# Editing an antibody Fv against a rhodanese domain-containing protein

The target was a rhodanese domain-containing protein from Campylobacterota.

Target sequence: MKKIIFIMMIGVSLMAQFKTISTSDVEQIVKDGKIAIIDIRRADEFKQYGTIKGSHKLTFFDSKGAYDIQKWMAKFTKIVKTKDTPFVLVCAHANRTKAVGRFLNENGYTNVQELDGGINYGWIDKGKKTVK

Starting heavy chain (HC) and light chain (LC), each numbered sequentially: VH: DVQLQESGPSLVKPSQTLSLTCSVTGDSREFGFLSWIRKFPGNRLEYMGYVDSDGGTSYNPSLKSRISITRDTSKNQYYLDLNSVTTEDTATYYCANLFLEYWGQGTLVTVSA VL: DIVLTQSPATLSVTPGNSVSLSCRASQSVYNALHWYQQKSHESPRLLIKFIKKLESGIPSRFSGSGSGTDFTLSINSVETEDFGMYFCQQSVTSNPTFGGGTKLEIK

Predicted starting complex, target first:
Amino acid sequence: MKKIIFIMMIGVSLMAQFKTISTSDVEQIVKDGKIAIIDIRRADEFKQYGTIKGSHKLTFFDSKGAYDIQKWMAKFTKIVKTKDTPFVLVCAHANRTKAVGRFLNENGYTNVQELDGGINYGWIDKGKKTVK
Amino acid sequence: DVQLQESGPSLVKPSQTLSLTCSVTGDSREFGFLSWIRKFPGNRLEYMGYVDSDGGTSYNPSLKSRISITRDTSKNQYYLDLNSVTTEDTATYYCANLFLEYWGQGTLVTVSA
Amino acid sequence: DIVLTQSPATLSVTPGNSVSLSCRASQSVYNALHWYQQKSHESPRLLIKFIKKLESGIPSRFSGSGSGTDFTLSINSVETEDFGMYFCQQSVTSNPTFGGGTKLEIK
Repeated sequence: MKKIIFIMMIGVSLMAQFKTISTSDVEQIVKDGKIAIIDIRRADEFKQYGTIKGSHKLTFFDSKGAYDIQKWMAKFTKIVKTKDTPFVLVCAHANRTKAVGRFLNENGYTNVQELDGGINYGWIDKGKKTVK
Repeated sequence: DVQLQESGPSLVKPSQTLSLTCSVTGDSREFGFLSWIRKFPGNRLEYMGYVDSDGGTSYNPSLKSRISITRDTSKNQYYLDLNSVTTEDTATYYCANLFLEYWGQGTLVTVSA
Repeated sequence: DIVLTQSPATLSVTPGNSVSLSCRASQSVYNALHWYQQKSHESPRLLIKFIKKLESGIPSRFSGSGSGTDFTLSINSVETEDFGMYFCQQSVTSNPTFGGGTKLEIK
């Protein structure tokens, strides 16, 4: 059922490619080391809570809540080299990643994923370790 | 399917604070950000600012000293306060998501003595 | 602030003819340039985002093009329902701005 829905969504809409994935999926990604994990939180959040091992720290909304898409994309495209390259977005509670993930998906990125509940609910609260 | 609805007074006196509410129905996880926009007589649109999912804000510099955008996550409501209004603040006020894809119906606020 | 200059201010057209609306940015807006339609007594309606991506439910007679600082909204074979105001908008930073608008009216 999920594979049939996934195939149909690929054939119909790019918005169907933005997925929320589980804690166990991200654990496997960390173990495999083949898919970039991009943590879009602020620097103070990295220091306070740590990051998932191997994550790229790429703040989207700064401490004043401001963003600059052109500057952010210049750094992002050094990590995610093609629009078909899979990657996982992470923020604290999966709200910032919904905004950024939708933006990326609508800009032609076909394999956009986010951690369900973000790092706080979907990782730390589930007893998973972070690195500082 | 997300719905946005502005509410508040239609008439405010000069020097008072204009206060509006945006009520959001639907999945709030999809809608962690909220923007305010206004349209002046003469069809000029002005972005006012947003509040983010953590309560952080980004404001139009021209309004920075007078504007406050806040949220109550338990009620799925967002608030605009604009202090010290003048007749130049007469406009239709809209709420919308961060990227301005979904807009409320708008509410006309007239600032008049 | 990034200034968006729309031209012409008013465009009179006979239904069935095609038109192009211009939006010029004071600096590069990356691809974060969007087009809205607003009819009298309605909220703005998103037509096109990211220069050329047509929103769901928008007729294919609408299209967008351009890059950098120069952008165009095109309407092939204008229909009577298309008359109204058209605005460009940029969101490259957290201080979005709108163009002054183009009024599309019946000739």

Every structure and binding outcome here was computed rather than measured.

## The light-chain loops and CDR-H2

The first design put tryptophan in place of LC Val92 and methionine in place of LC Thr93, in CDR-L3. Predicted binding was sharply reduced. LC Val92 had made a backbone hydrogen bond with target Ile69, while LC Thr93 had bonded through its backbone to target Tyr67 and rested against Asp68. The edited complex could not be modeled reliably. The larger side chains may have disturbed this close backbone pairing, though neither could be singled out. The starting design remained the baseline.

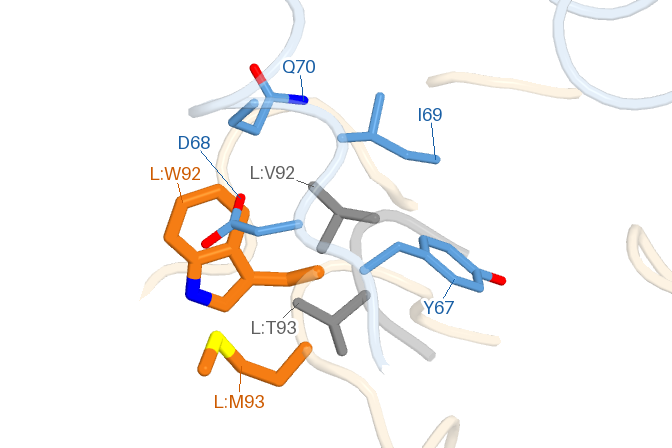
Tryptophan in place of LC Val92 and methionine in place of LC Thr93, with old side chains gray, new ones orange, and target Tyr67, Asp68, Ile69 and Gln70 blue. Throughout, dashed lines are the polar contacts of just the one model drawn; a bond that most other predictions lack is treated as absent in the text.

Asparagine in place of LC Lys53, in CDR-L2, together with leucine in place of LC Val92, was predicted to be tolerated. The lysine had leaned on target Glu106, whereas the asparagine hydrogen-bonded to that residue's backbone. Leucine preserved the backbone bond with target Ile69. Elsewhere, HC Asp54 gained a hydrogen bond to target His93 and LC Ser94 lost one to target Tyr67, perhaps an even trade. Neither edit was kept.

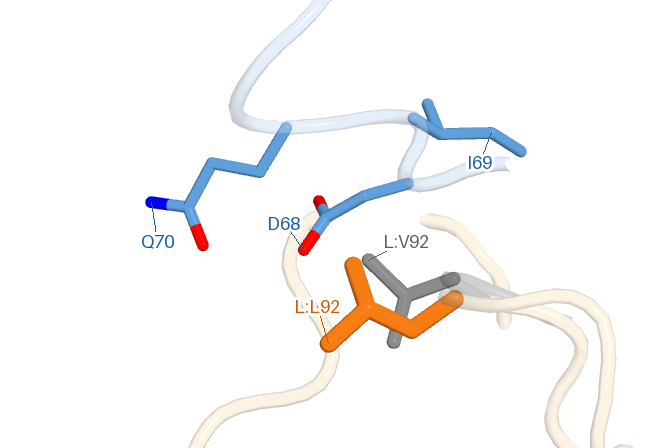
Leucine in place of LC Val92, with target Asp68, Ile69 and Gln70.

With glycine in place of HC Tyr50 in CDR-H2 and isoleucine in place of HC Tyr102 in CDR-H3, predicted binding was far weaker. HC Tyr50 had hydrogen-bonded to the backbone of target Gly65 and lain against Tyr67, while HC Tyr102 had only grazed target Arg102. No dependable binding arrangement emerged. Stripping away the more engaged ring at HC 50 seemed the likelier cause, but the edits were not tested separately. Both were dropped.

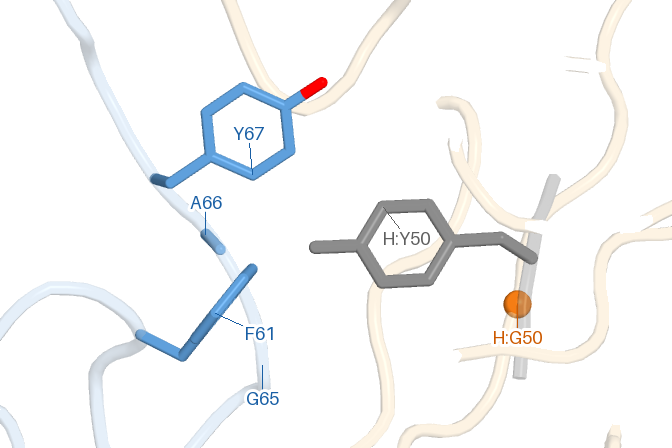
Glycine in place of HC Tyr50, with target Phe61, Gly65, Ala66 and Tyr67.

Glycine in place of LC Tyr30, in CDR-L1, reduced predicted binding. The tyrosine had covered target Ile69, Gln70 and Met73, a largely nonpolar helical patch well suited to an aromatic ring. Glycine, having no side chain, only brushed target Gln70. A new contact between HC Tyr50 and target Gly65 apparently did not compensate, and the baseline stood.

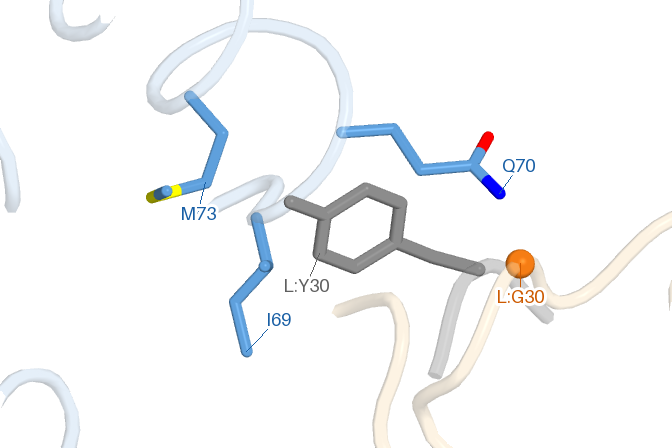
Glycine in place of LC Tyr30, with target Ile69, Gln70 and Met73.

## CDR-H3, CDR-H2 and CDR-L1

Phenylalanine in place of HC Leu98, in CDR-H3, improved predicted binding. Leucine had touched only target Phe61, whereas phenylalanine also reached Tyr67 and Ala99. The broader ring probably filled this aromatic, nonpolar surface more completely. HC Phe99 also settled against target Arg102, and the LC Ser91 backbone gained a hydrogen bond to target Tyr67. This design became the baseline.

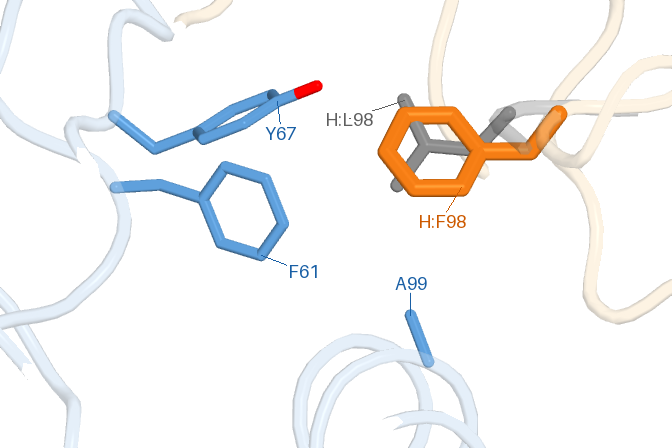
Phenylalanine in place of HC Leu98, with target Phe61, Tyr67 and Ala99.

Glutamine in place of HC Ser53, in CDR-H2, combined with histidine in place of LC Tyr30, was predicted to be severely damaging. The serine had sat against target Asn95 and hydrogen-bonded to it, and the tyrosine had covered the patch around target Ile69. The new complex was too uncertain to read. Histidine may have been too small and polar for that patch, or glutamine too long to replace serine's bond. Neither was carried forward.

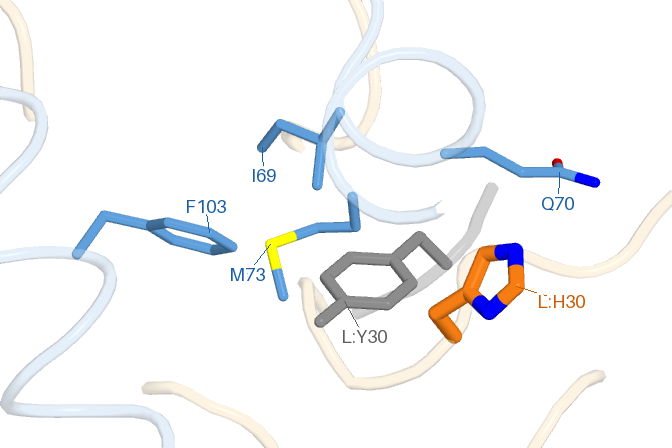
Histidine in place of LC Tyr30, with target Ile69, Gln70, Met73 and Phe103.

The next design had aspartate in place of HC Gly56 and phenylalanine in place of HC Ser58, both in CDR-H2. Predicted binding was stronger. Where glycine had made no lasting contact, aspartate formed a salt bridge with target Arg42. Serine had skimmed target Lys64 and Gly65, while phenylalanine lay against Gly65 and Ala66, small loop residues that leave room for a ring.

HC Tyr50 also gained contact with target Gly65, and HC Asp54 bonded to target His93, although HC Ser53 lost its packing against target Asn95 and LC Ser91 its hydrogen bond. Either edit could have supplied the benefit, and both entered the baseline.

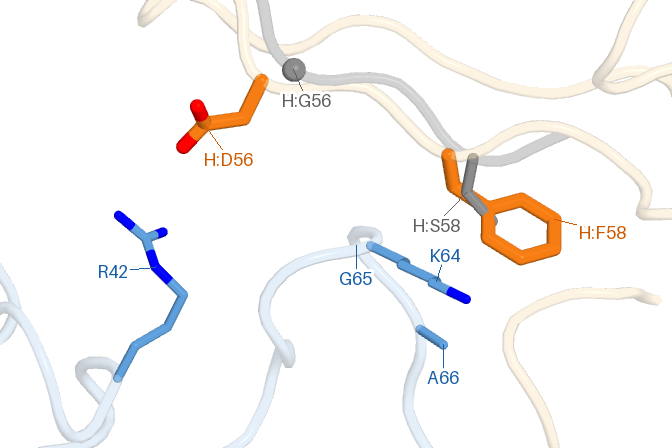
Phenylalanine in place of HC Ser58 and aspartate in place of HC Gly56, with target Arg42, Lys64, Gly65 and Ala66.

## CDR-H1 with CDR-L3 and CDR-H2

Tryptophan in place of HC Phe33 in CDR-H1, with aspartate in place of LC Ser94 in CDR-L3, left predicted binding greatly reduced. The phenylalanine had rested on target Phe61 and Ala99. The serine had fitted against target Ala66 and Tyr67, bonding to the latter's backbone through its own backbone and its hydroxyl. With no trustworthy model of the edited complex, this design alone could not show which edit mattered. The baseline was retained.

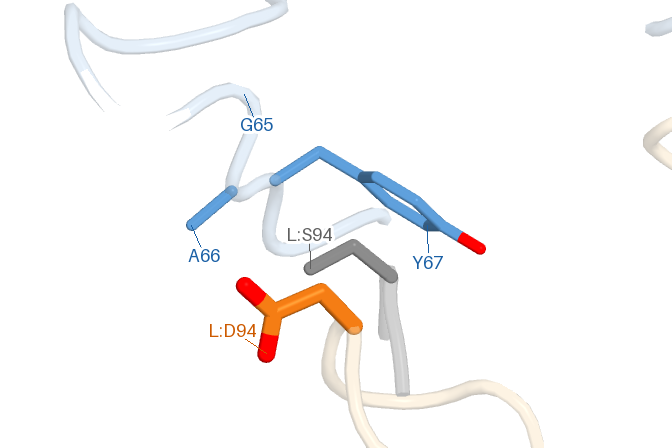
Aspartate in place of LC Ser94, with target Gly65, Ala66 and Tyr67.

Proline in place of HC Phe33 made predicted binding much weaker. The ring's contacts with target Phe61 and Ala99 disappeared, proline formed no consistent ones, and HC Tyr50 lost its packing against target Gly65. Proline probably left the nonpolar surface uncovered and may also have distorted the loop. The edit was discarded.

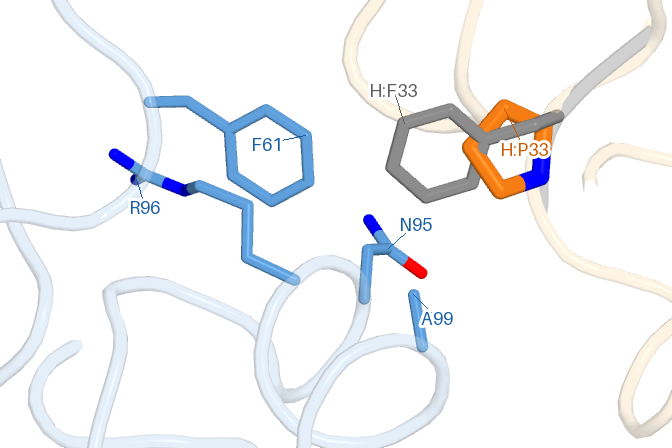
Proline in place of HC Phe33, with target Phe61, Asn95, Arg96 and Ala99.

On its own, tryptophan in place of HC Phe33 left predicted binding essentially unchanged. It still met target Phe61 and Ala99, extended to Asn95 and Arg96, and hydrogen-bonded to Asn95. However, HC Phe98 lost touch with target Ala99, possibly offsetting those gains. The edit was not kept.

This result pointed to aspartate at LC 94, alone or in combination, as the problem in the earlier pair. A charged carboxylate cannot donate a hydrogen bond as serine's hydroxyl can, and may have fitted poorly so near the target backbone.

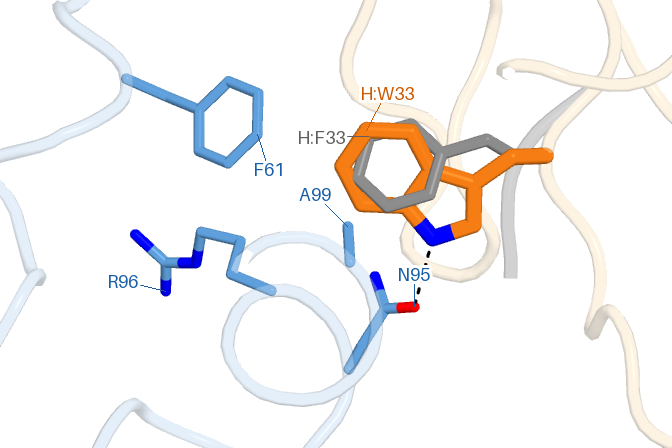
Tryptophan in place of HC Phe33, with target Phe61, Asn95, Arg96 and Ala99.

Histidine in place of HC Gly32 in CDR-H1, with asparagine in place of HC Asp52 in CDR-H2, was predicted to be advantageous. Neither original residue had held a steady contact. Histidine now lay against target Asn95 and Lys98, asparagine lightly touched target Asn95 and Arg96, and LC Phe50 gained contact with target Glu106. These polar side chains plausibly suited the polar start of the target helix, although their contributions could not be separated. Both joined the baseline.

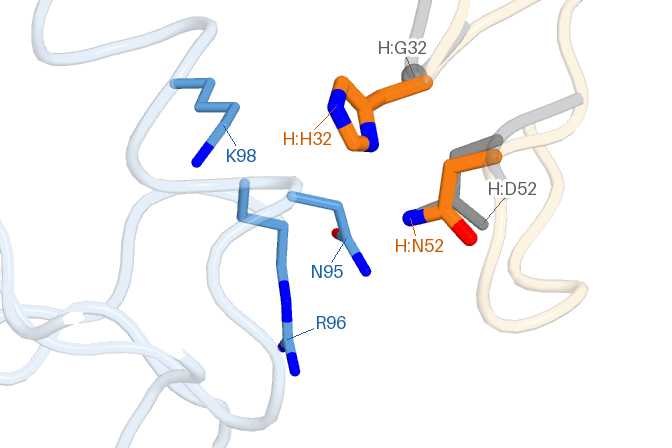
Histidine in place of HC Gly32 and asparagine in place of HC Asp52, with target Asn95, Arg96 and Lys98.

With leucine in place of LC Val92 as the only edit, predicted binding was about the same. The backbone bond to target Ile69 persisted, and the longer side chain reached Gln70 without evident benefit. This position appeared to work mainly through its backbone, and valine stayed.

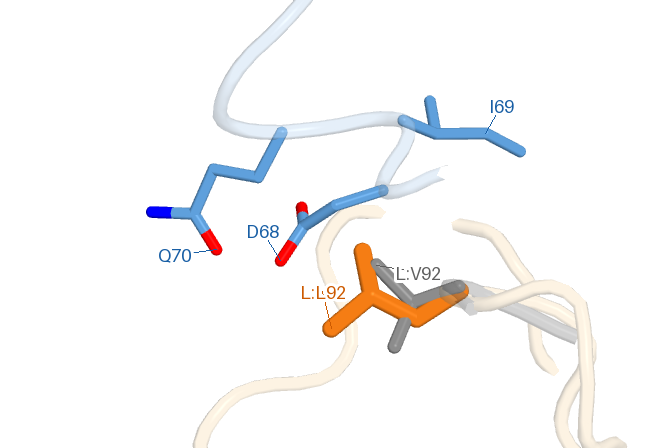
Leucine in place of LC Val92, with target Asp68, Ile69 and Gln70.

## CDR-H2 and the CDR3 loops

Glycine in place of HC Asn52 and glutamate in place of HC Asp54 together weakened predicted binding. Glycine gave up the light touch on target Asn95 and Arg96, while glutamate kept aspartate's hydrogen bonds to target His93 and Asn95 and its packing against His93. Nearby, HC Asp56 lost its salt bridge with target Arg42, though HC His32 gained a bond to target Asn95. A more flexible backbone or a longer acid may have shifted the loop. Both edits were rejected.

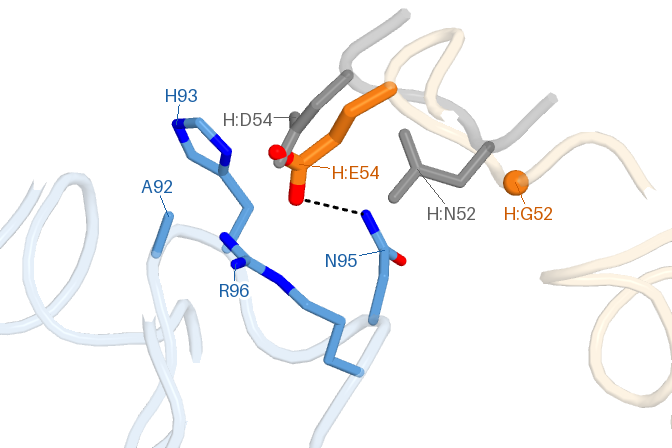
Glutamate in place of HC Asp54 and glycine in place of HC Asn52, with target Ala92, His93, Asn95 and Arg96.

Aspartate in place of HC Glu101, in CDR-H3, was predicted to be tolerated. The shorter acid kept the salt bridge with target Arg102 and no longer sat near the like charge of target Glu106, while HC Phe99 gained contact with target Phe103. The contacts did not explain why these changes brought no advantage. The baseline kept glutamate.

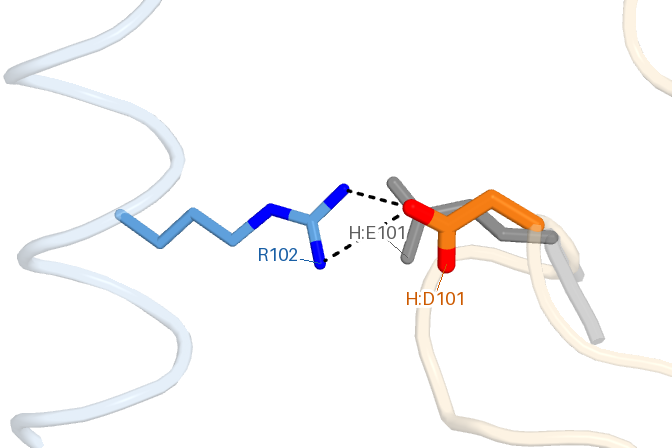
Aspartate in place of HC Glu101, with target Arg102.

Another design placed arginine in place of HC Ser53 and, in CDR-L3, isoleucine in place of LC Pro96. Predicted binding was effectively unchanged. Arginine lost serine's hydrogen bond to target Asn95 and merely brushed it. Isoleucine just reached target Tyr67, where proline had made no stable contact. New hydrogen bonds from HC His32 to target Asn95 and LC Ser91 to target Tyr67 may have compensated, along with HC Phe99 meeting target Phe103. Neither edit was adopted.

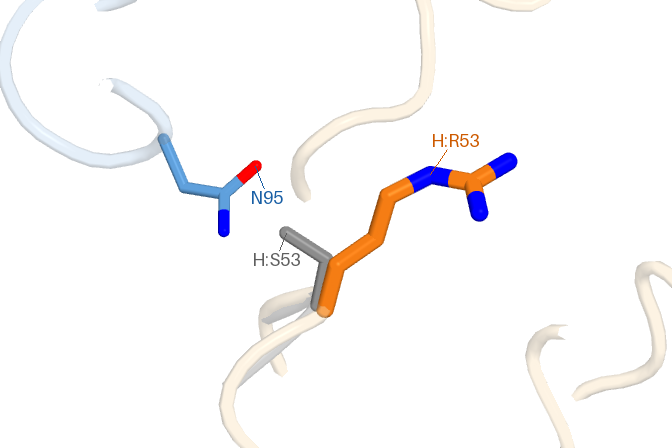
Arginine in place of HC Ser53, with target Asn95.

Tyrosine in place of HC Phe58 made no clear difference to predicted binding. Either ring lay against target Gly65 and Ala66, suggesting that the hydroxyl added little. Target Asn95 exchanged its hydrogen bond with HC Ser53 for one with HC His32. Phenylalanine remained in the baseline.

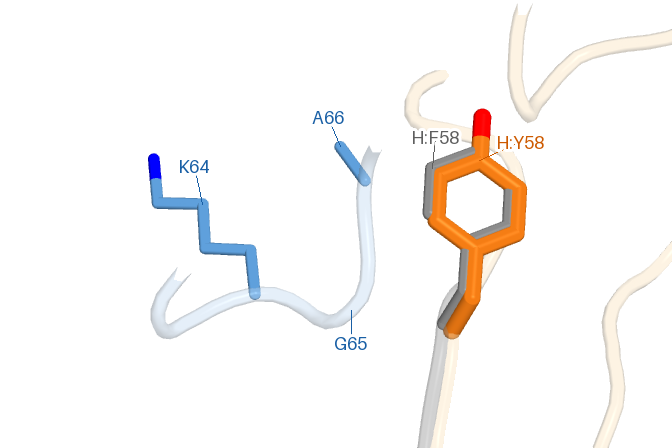
Tyrosine in place of HC Phe58, with target Lys64, Gly65 and Ala66.

Arginine in place of HC Ser53, paired with leucine in place of LC Val92, was predicted to be tolerated. Arginine again gave up the hydrogen bond to target Asn95 as HC His32 gained one. Leucine held the backbone bond to target Ile69 and added contact with Gln70. HC Phe99 met target Phe103, while LC Phe50 lost touch with target Glu106. The changes seemed to balance, and the baseline stood.

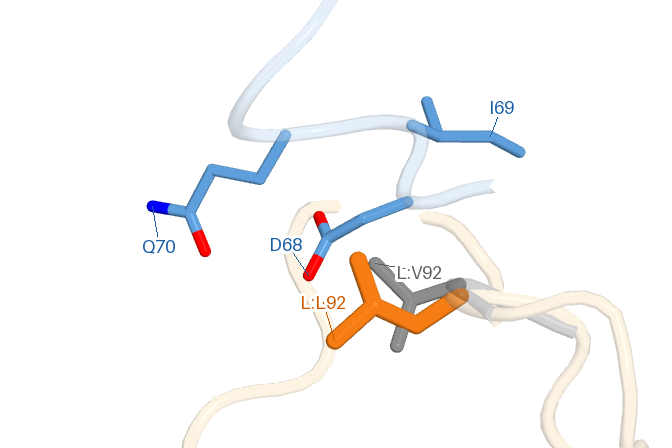
Leucine in place of LC Val92, with target Asp68, Ile69 and Gln70.

## The whole interface

The best design carried His32, Asn52, Asp56, Phe58 and Phe98 on HC, with LC unedited. Its predicted binding was far stronger than the starting design's, and its interface was modeled with confidence.

Final sequences: VH: DVQLQESGPSLVKPSQTLSLTCSVTGDSREFHFLSWIRKFPGNRLEYMGYVNSDGDTFYNPSLKSRISITRDTSKNQYYLDLNSVTTEDTATYYCANFFLEYWGQGTLVTVSA VL: DIVLTQSPATLSVTPGNSVSLSCRASQSVYNALHWYQQKSHESPRLLIKFIKKLESGIPSRFSGSGSGTDFTLSINSVETEDFGMYFCQQSVTSNPTFGGGTKLEIK

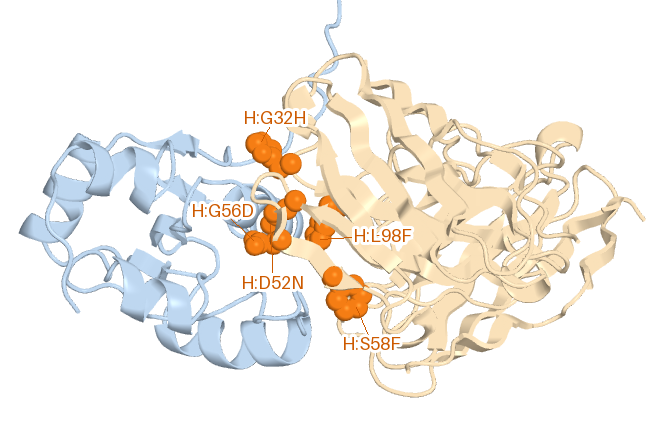
The final complex, with the target pale blue, the binder pale orange, and side chains that differ from the start as orange spheres.

The predictions favored aromatic cover over the target's nonpolar surfaces. Around target Phe61, Tyr67 and Ala99, that meant phenylalanine at HC 98, phenylalanine or tryptophan at HC 33, and probably tyrosine at HC 50. Tyrosine at LC 30 suited target Ile69 and Met73, and phenylalanine or tyrosine at HC 58 suited target Gly65 and Ala66.

Around these rings, the favored design matched charge and polarity. HC Asp56 faced target Arg42, an acid of either length served at HC 101 opposite target Arg102, and LC Lys49 paired with target Glu106. HC His32, Asn52 and Asp54 lined the target stretch from His93 to Lys98. The gains at HC 56 and 58, and at HC 32 and 52, were seen only as pairs.

The predictions also favored preserving CDR-L3's backbone pairing with target Tyr67 and Ile69, using valine or leucine at LC 92, threonine at LC 93 and serine at LC 94. They argued against bulky residues at LC 92 and 93 together, glycine or proline in place of engaged rings, and probably aspartate at LC 94. Glycine at HC 52 with glutamate at HC 54 was also disfavored, as was glutamine at HC 53 with histidine at LC 30.